User: Which surface does this nanobody cover on its target, a putative ArsR family regulatory protein from Pseudomonadota?

Target: MSIDLDEIIKALAHPVRRDILNWLKDPKVQFPEQVHNHEYGICAGQIDQRCGLSQSTVSAHLATLQRAGLISSQKAGQWHFFRRNEDVIQAFIQAITEELSLPQ

Starting nanobody: QVQLQESGGGLVQAGESLRLSCAASGGTSSIKAMGWFRQAPGKEREFVASIDVGDGETYAMDFVKGRFTISRDNSKNTLYLQMNSLKPEDTAVYYCAAEALIVDGDRDYYKDYWGQGTQVTVSS

This is the structural model for those sequences.
């Protein structure tokens, strides 16, 4: 799998973006008020509410995470749903581990 | 704040029509989009159709294209779903949804509002 390490590192260099990724690990617990099927992911309005920030600020954070490949969106009409890209996140973890770990 | 009340559901025969209505009240000037979702027994809630409040642009899923028409009466803040040529697979609870931009103190955020749902049952 090909990933852009520099883009991912830049995307993770903000606590709000890390919070979003962590909340999306367990969406039923973290977003219990969402009535939509959690299988599509979490709608932008739920993420806005949980962040407590303006929609434009949260939208910019989601765009940064998406550009780095850490999350994906799915559109249903005017509603956008966001979910983690677990294969990208695991590839990043493995790549960083290989690059920074001491030799065995 | 935004409250949504659906009506117009019921029991019909295949091939017949129904018109669903959704009346919006409370803070309706904040609404940016409205739409319909449905949930059949044992299935996940799925998008059906939506309309942009500002420019009137509509979206509809392929499985209802040509049979269902979404529209809105701006003067009454009422959303409609005209459902024609109904099939047994259209049997579901239909939910009205609204996406609003809420101004709360120092920030704006999007919030979704949902109705309680109206049952549509289509018998063969």
């Amino acid at each position: 799998m090909s990933i852009d390490l520099d883009e991912i590192i830049k995307a993770l260099a903000h606590p709000v973006r890390r919070d979003i990724l962590n909340w999306l690990k367990d969406p039923k617990v973290q977003f219990p008020e969402q009535v939509h099927n959690h299988e599509y992911g979490i709608c932008a309005g739920q993420i806005d509410q949980r962040c407590g920030l303006s929609q434009s600020t949260v939208s910019a954070h989601l765009a940064t995470l998406q550009r780095a490949g850490l999350i994906s969106s799915q559109k249903a009409g005017q509603w956008h749903f966001f979910r983690r890209n677990e294969d990208v996140i695991q590839a990043f973890i493995q790549a960083i581990t290989e690059e920074l770990s001491l030799p065995q | 704040q935004v409250q949504l009340q659906e009506s117009g559901g019921g029991l019909v025969q295949a091939g017949e029509s129904l018109r669903l209505s959704c009346a919006a009240s409370g803070g309706t000037s904040s609404i940016k989009a409205m739409g319909w979702f449905r949930q059949a027994p044992g299935k996940e809630r799925e998008f059906v159709a939506s309309i942009d409040v500002g420019d009137g642009e509509t979206y509809a899923m392929d499985f209802v294209k040509g049979r269902f028409t979404i529209s809105r009466d701006n003067s009454k803040n009422t959303l409609y779903l005209q459902m024609n040529s109904l099939k047994p697979e259209d049997t579901a609870v239909y939910y009205c949804a609204a996406e609003a931009l809420i101004v709360d103190g120092d920030r704006d955020y999007y919030k979704d509002y949902w109705g309680q749902g109206t049952q549509v049952t289509v018998s063969s």

Expert: It covers target Ala76 to Trp79, the stretch around target His36, and a polar patch from target Asp48 to Gln55. CDR3 meets that patch, while the framework and all three CDRs share the rest. Numbering is sequential along each chain. Structures and binding effects alike come from a predictive model, not from measurements.

User: Take the best design so far as the reference, beginning with this nanobody. What do Ala33Gln and Arg107Ile do?

Expert: They are predicted to impair binding. Ala33 in CDR1 rests against target Gln78, and Arg107 in CDR3 hydrogen-bonds to the backbone of target Gly52. Isoleucine's side chain cannot make that bond, but the design has no reliable pose to show which edit matters.

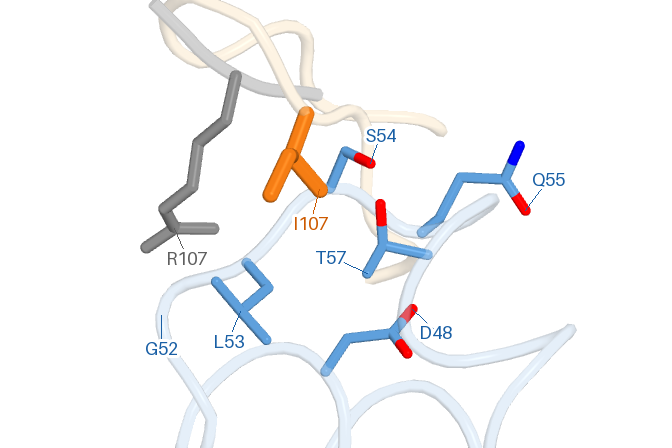
Arg107Ile overlaid on the reference near target Gly52 to Gln55, with the old side chain gray, the new orange and target residues blue. Throughout, dashed lines are the polar contacts of just the one model drawn; the text counts only contacts that most of the models share.

User: What about Asp108Phe and Tyr109Trp in CDR3?

Expert: This pair is also predicted to impair binding. Binder Asp108 pairs backbones with target Gln55, while Tyr109 lies against target Asp48 and Gln49. The added bulk might disturb the loop, though the new contacts are uncertain.

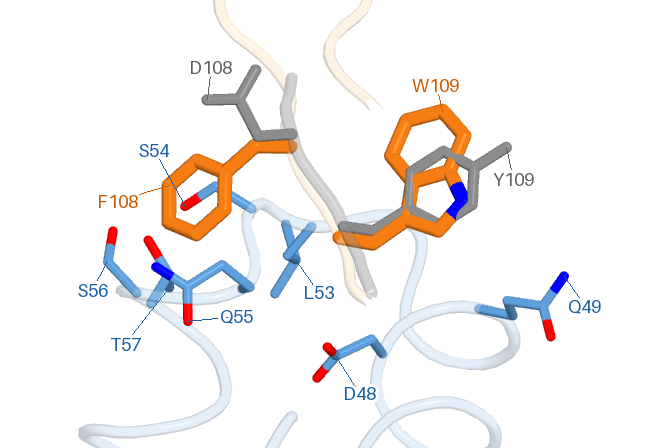
Asp108Phe and Tyr109Trp overlaid on the reference near target Asp48, Gln49 and Gln55.

User: And Ala33Pro with Ser50Phe?

Expert: Predicted binding is greatly impaired, with no dependable pose. Both original residues meet target Gln78, CDR2's Ser50 through a hydrogen bond. Phenylalanine replaces a hydroxyl with a large ring and proline constrains the backbone, so either could be responsible.

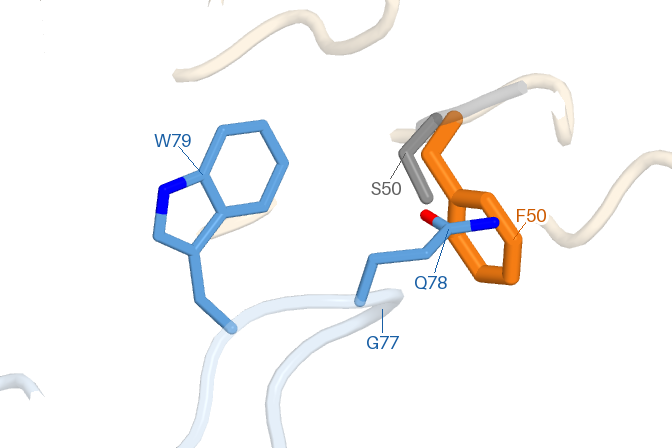
Ser50Phe overlaid on the reference beside target Gly77, Gln78 and Trp79.

User: How do Asp52Asn and Tyr59Leu in CDR2 fare?

Expert: They are expected to impair binding. Binder Asp52 only grazes target Gln78, whereas Tyr59 covers target Gly77 and Gln78. Leucine may fit there less well than a flat ring, but the new placement is unresolved.

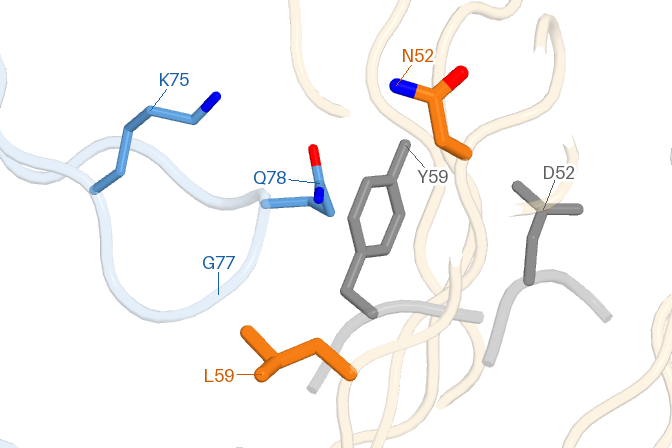
Tyr59Leu and Asp52Asn near target Lys75, Gly77 and Gln78.

User: What happens with Leu101Ser, Arg107His and Asp108Glu?

Expert: These CDR3 edits are predicted to impair binding. In the reference, Leu101 brushes target Gln55, Asp108 bonds to its backbone, and Arg107 runs along target Gly52 to Ser54. Histidine may lack arginine's reach, although no trustworthy pose confirms this.

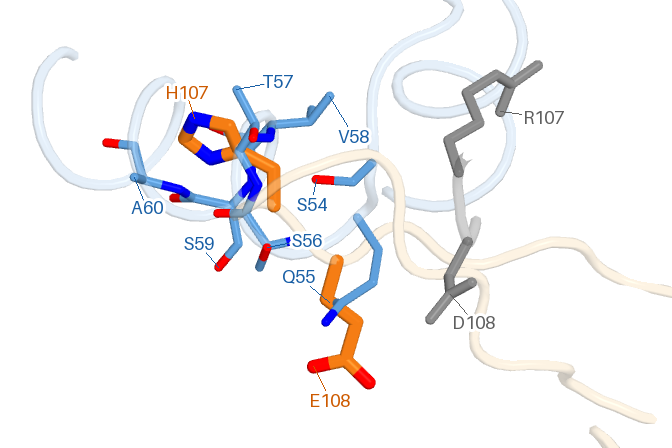
Arg107His and Asp108Glu overlaid on the reference along target Ser54 to Ala60.

User: And Ser50Gly, Ile51Val and Asp112Phe?

Expert: Modelled binding is impaired, and the pose is uncertain. Binder Ile51 hardly meets the target, but Ser50 and CDR3's Asp112 hydrogen-bond to target Gln78 and Trp79, respectively. Losing both polar side chains is a plausible cause.

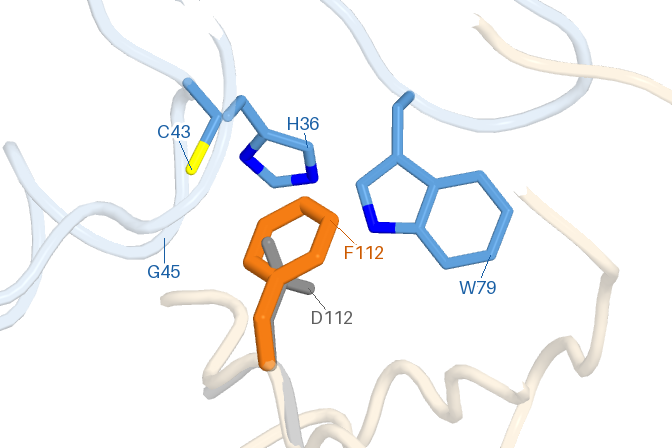
Asp112Phe overlaid on the reference near target His36 and Trp79.

User: What of Leu101Phe, Tyr109Asn and Asp112Ser?

Expert: They are predicted to impair binding. They enlarge a marginal contact with target Gln55, remove the ring against target Asp48 and Gln49, and shorten the partner of target Trp79. Without a settled pose, the cause remains open.

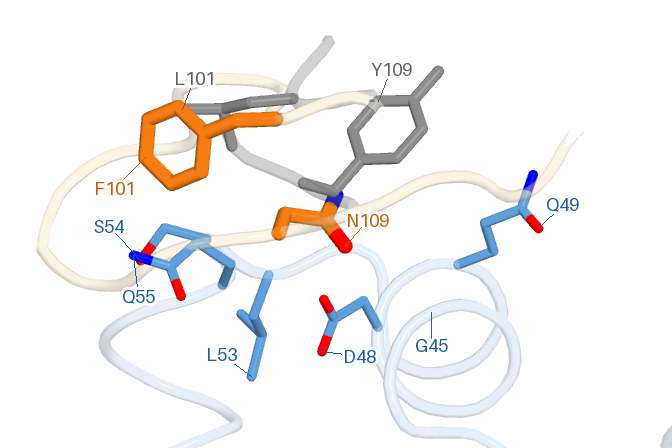
Tyr109Asn and Leu101Phe overlaid on the reference near target Asp48, Gln49 and Gln55.

User: What does Gly35Val do alone?

Expert: It is predicted to impair binding severely. Gly35 in CDR1 sits just within reach of target Trp79. Having no side chain, it probably leaves room for the indole ring, and with valine no convincing complex emerges.

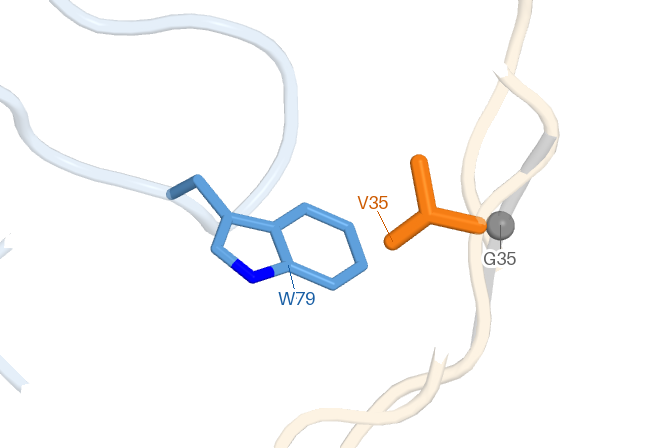
Gly35Val overlaid on the reference beside target Trp79.

User: How about Asp108Ser, Tyr109Trp and Tyr110Arg?

Expert: This design is predicted to improve binding and becomes the reference. Binder Arg110 keeps tyrosine's backbone bond to target Asp48, adding a salt bridge there and a hydrogen bond to target Ser59. Ser108 retains the pairing with target Gln55 and gains a backbone bond to target Ser54, while Trp109 leans on target Asp48. Less negative charge near that aspartate may help, but no edit is isolated.

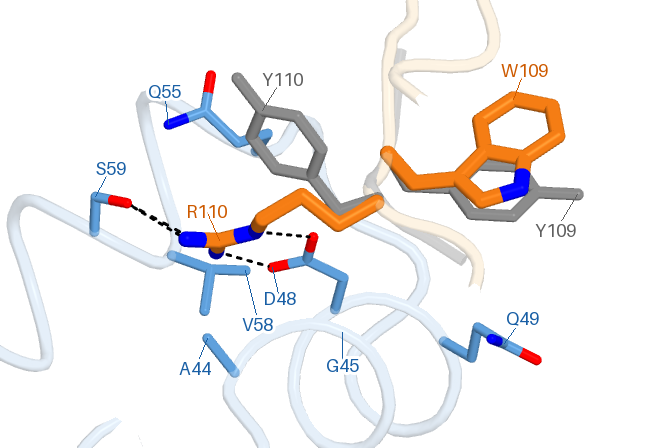
Tyr110Arg and Tyr109Trp near target Asp48, Gln55 and Ser59.

User: And Glu99Arg with Ser108Thr?

Expert: Predicted binding improves, so both carry forward. CDR3 position 99 still touches target Trp79, and Thr108 keeps serine's backbone bonds. Elsewhere, framework Glu44 gains a bond to target Asn37 while other bonds disappear. The edited residues' contacts do not explain the gain.

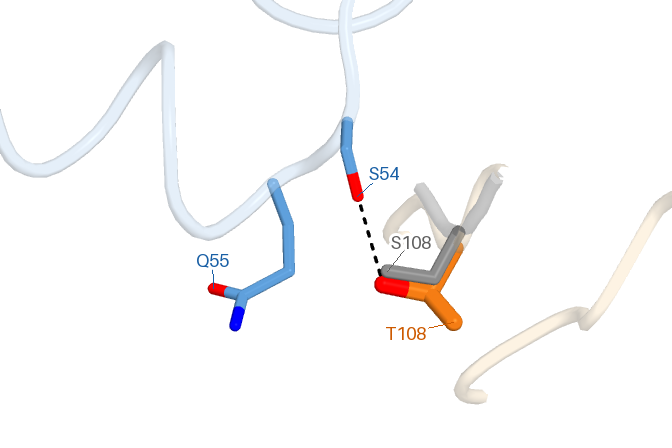
Ser108Thr beside target Ser54 and Gln55.

User: What does Arg99Leu do?

Expert: It is predicted to improve binding and joins the reference. Leucine keeps the contact with target Trp79 and also reaches target Gln78. A compact nonpolar side chain probably suits this spot better than a charged one.

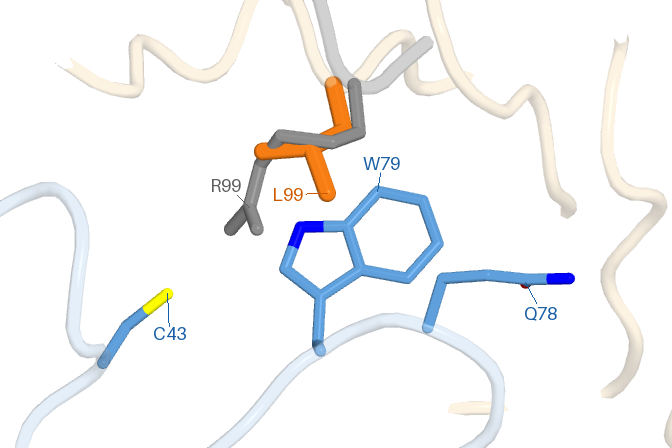
Arg99Leu near target Cys43, Gln78 and Trp79.

User: What about Ala33Thr, Gly35Ile and Ile51Leu?

Expert: Computed binding is sharply impaired, leaving no reliable pose. Binder Ala33 touches target Gln78, which Ile51 only skims. Filling the space at Gly35 beside target Trp79 is the likeliest cause, given the valine result.

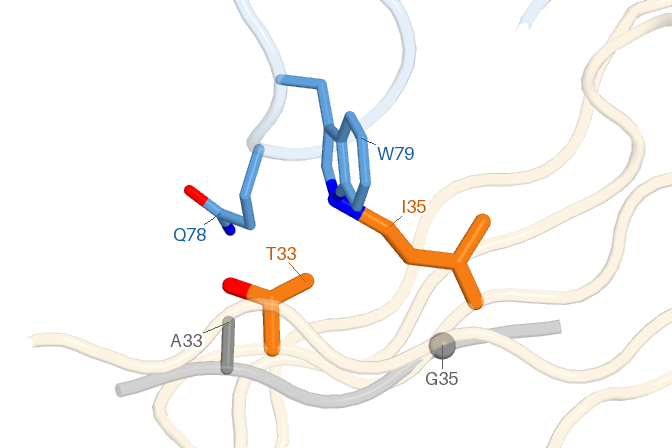
Ala33Thr and Gly35Ile beside target Gln78 and Trp79.

User: And Arg110Tyr with Asp112Glu?

Expert: Together they are predicted to improve binding, giving a new reference. Binder Tyr110 stays against target Gln55 but gives up arginine's bonds, including the salt bridge to target Asp48. The longer Glu112 hydrogen-bonds to target His36 as well as Trp79, which may outweigh that loss.

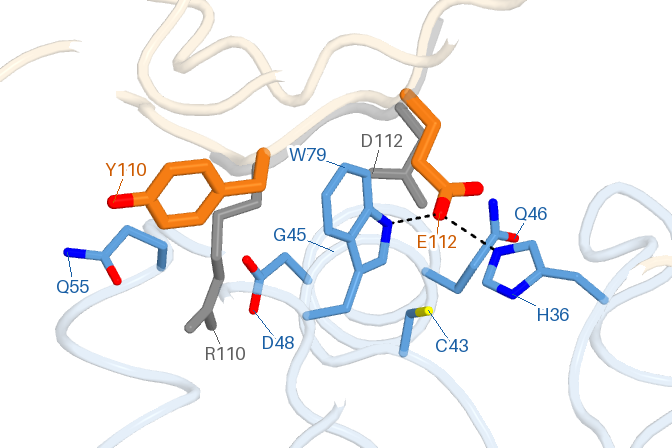
Arg110Tyr and Asp112Glu near target His36, Asp48, Gln55 and Trp79.

User: How do Leu101Gly and Thr108Ser fare?

Expert: They are predicted to impair binding. The pose shifts, Gly101 lacks leucine's light touch on target Gln55, and Ser108 loses the backbone bonds to target Ser54 and Gln55. Serine made those bonds earlier, so glycine may be loosening the loop.

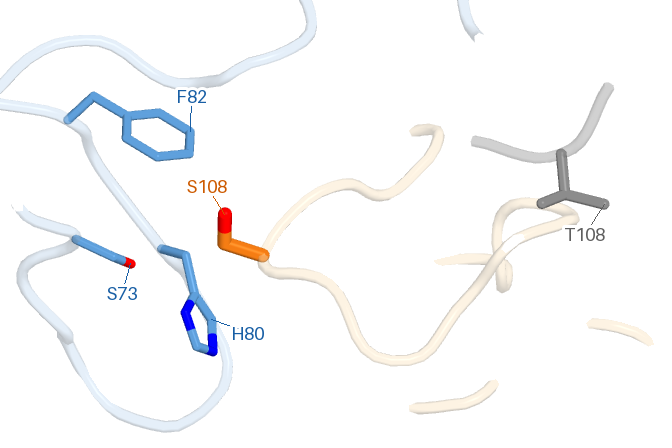
Thr108Ser near target Ser73, His80 and Phe82, with the old binder laid onto the new pose.

User: What happens with Gly35Asn?

Expert: It is expected to impair binding greatly. No credible pose remains where glycine once bordered target Trp79. A polar side chain fares like the nonpolar ones, suggesting that size is the problem.

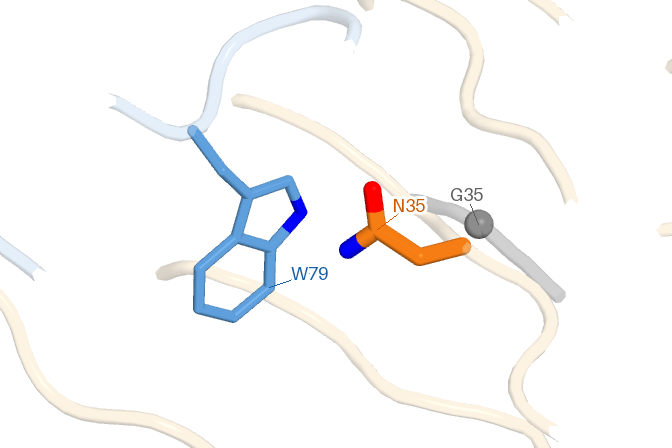
Gly35Asn beside target Trp79.

User: And Tyr59Phe with Leu99Phe?

Expert: Predicted binding is strongly impaired. Binder Phe59 keeps contact with target Gly77 but loses Gln78, while Phe99 still meets target Trp79. The missing hydroxyl or the extra bulk could matter, though these modest contact changes hardly explain so large a drop.

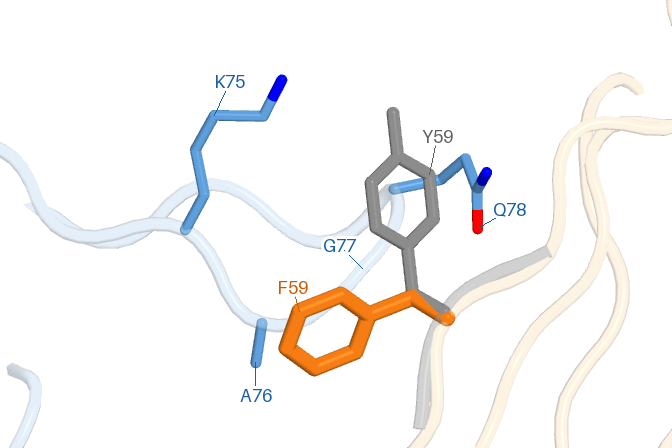
Tyr59Phe beside target Lys75 to Gln78.

User: What do Ala33Val, Ser50Arg and Thr108Ile do?

Expert: They are predicted to impair binding severely. Valine and arginine may crowd target Gln78, which binder Ala33 touches and Ser50 hydrogen-bonds. Isoleucine could in principle keep Thr108's backbone bonds to target Ser54 and Gln55, but the pose is too uncertain to tell.

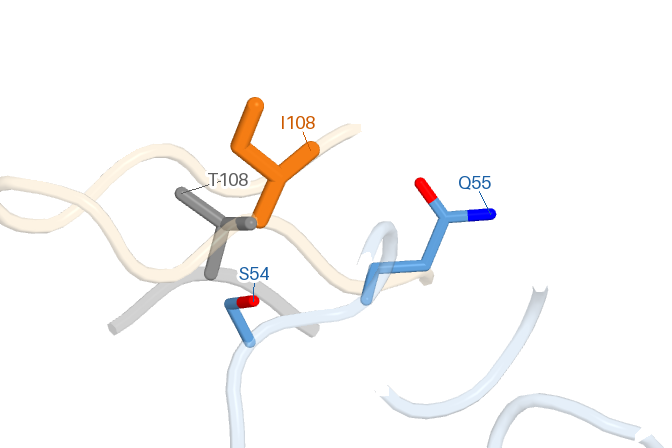
Thr108Ile beside target Ser54 and Gln55.

User: Which design is best overall?

Expert: The one carrying Glu99Leu, Asp108Thr, Tyr109Trp and Asp112Glu, which together are predicted to improve binding greatly over the start.

Its sequence: QVQLQESGGGLVQAGESLRLSCAASGGTSSIKAMGWFRQAPGKEREFVASIDVGDGETYAMDFVKGRFTISRDNSKNTLYLQMNSLKPEDTAVYYCAALALIVDGDRTWYKEYWGQGTQVTVSS

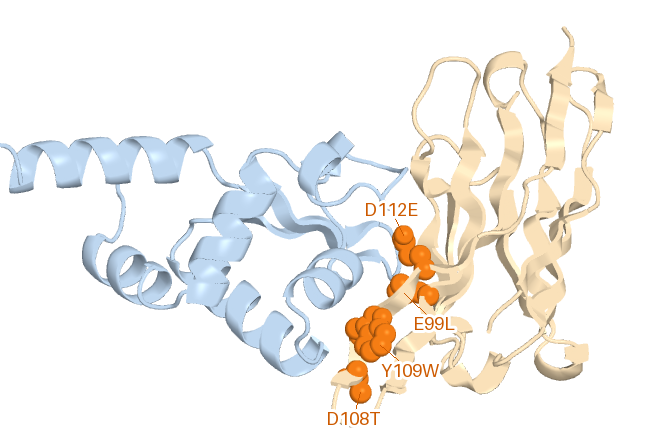
The final complex, with the target pale blue, the binder pale orange and side chains that differ from the start as orange spheres.

User: What does this target want from a binder?

Expert: The predictions favor enclosing target Trp79 with the binder's nonpolar Phe37, Phe47, Ala97 and Leu99, with Gly35 leaving room. Around target Gln78, they favor small Ala33, hydrogen-bonding Ser50 and aromatic Tyr59. Binder Glu112 has the length to link target His36 and Trp79, while framework Glu44, Arg45 and Trp114 hold target Val35 to His38.

On the polar patch, they favor backbone bonds from binder positions 106 to 108, with the rings of Trp109 and Tyr110 against target Gln49 and Gln55. A salt bridge to target Asp48 appears optional.

The clearest thing to avoid is a side chain at binder position 35. Larger residues at 33 and 50, glycine at 101, and phenylalanine at 59 and 99 also look unfavorable, though that evidence comes only from combined edits.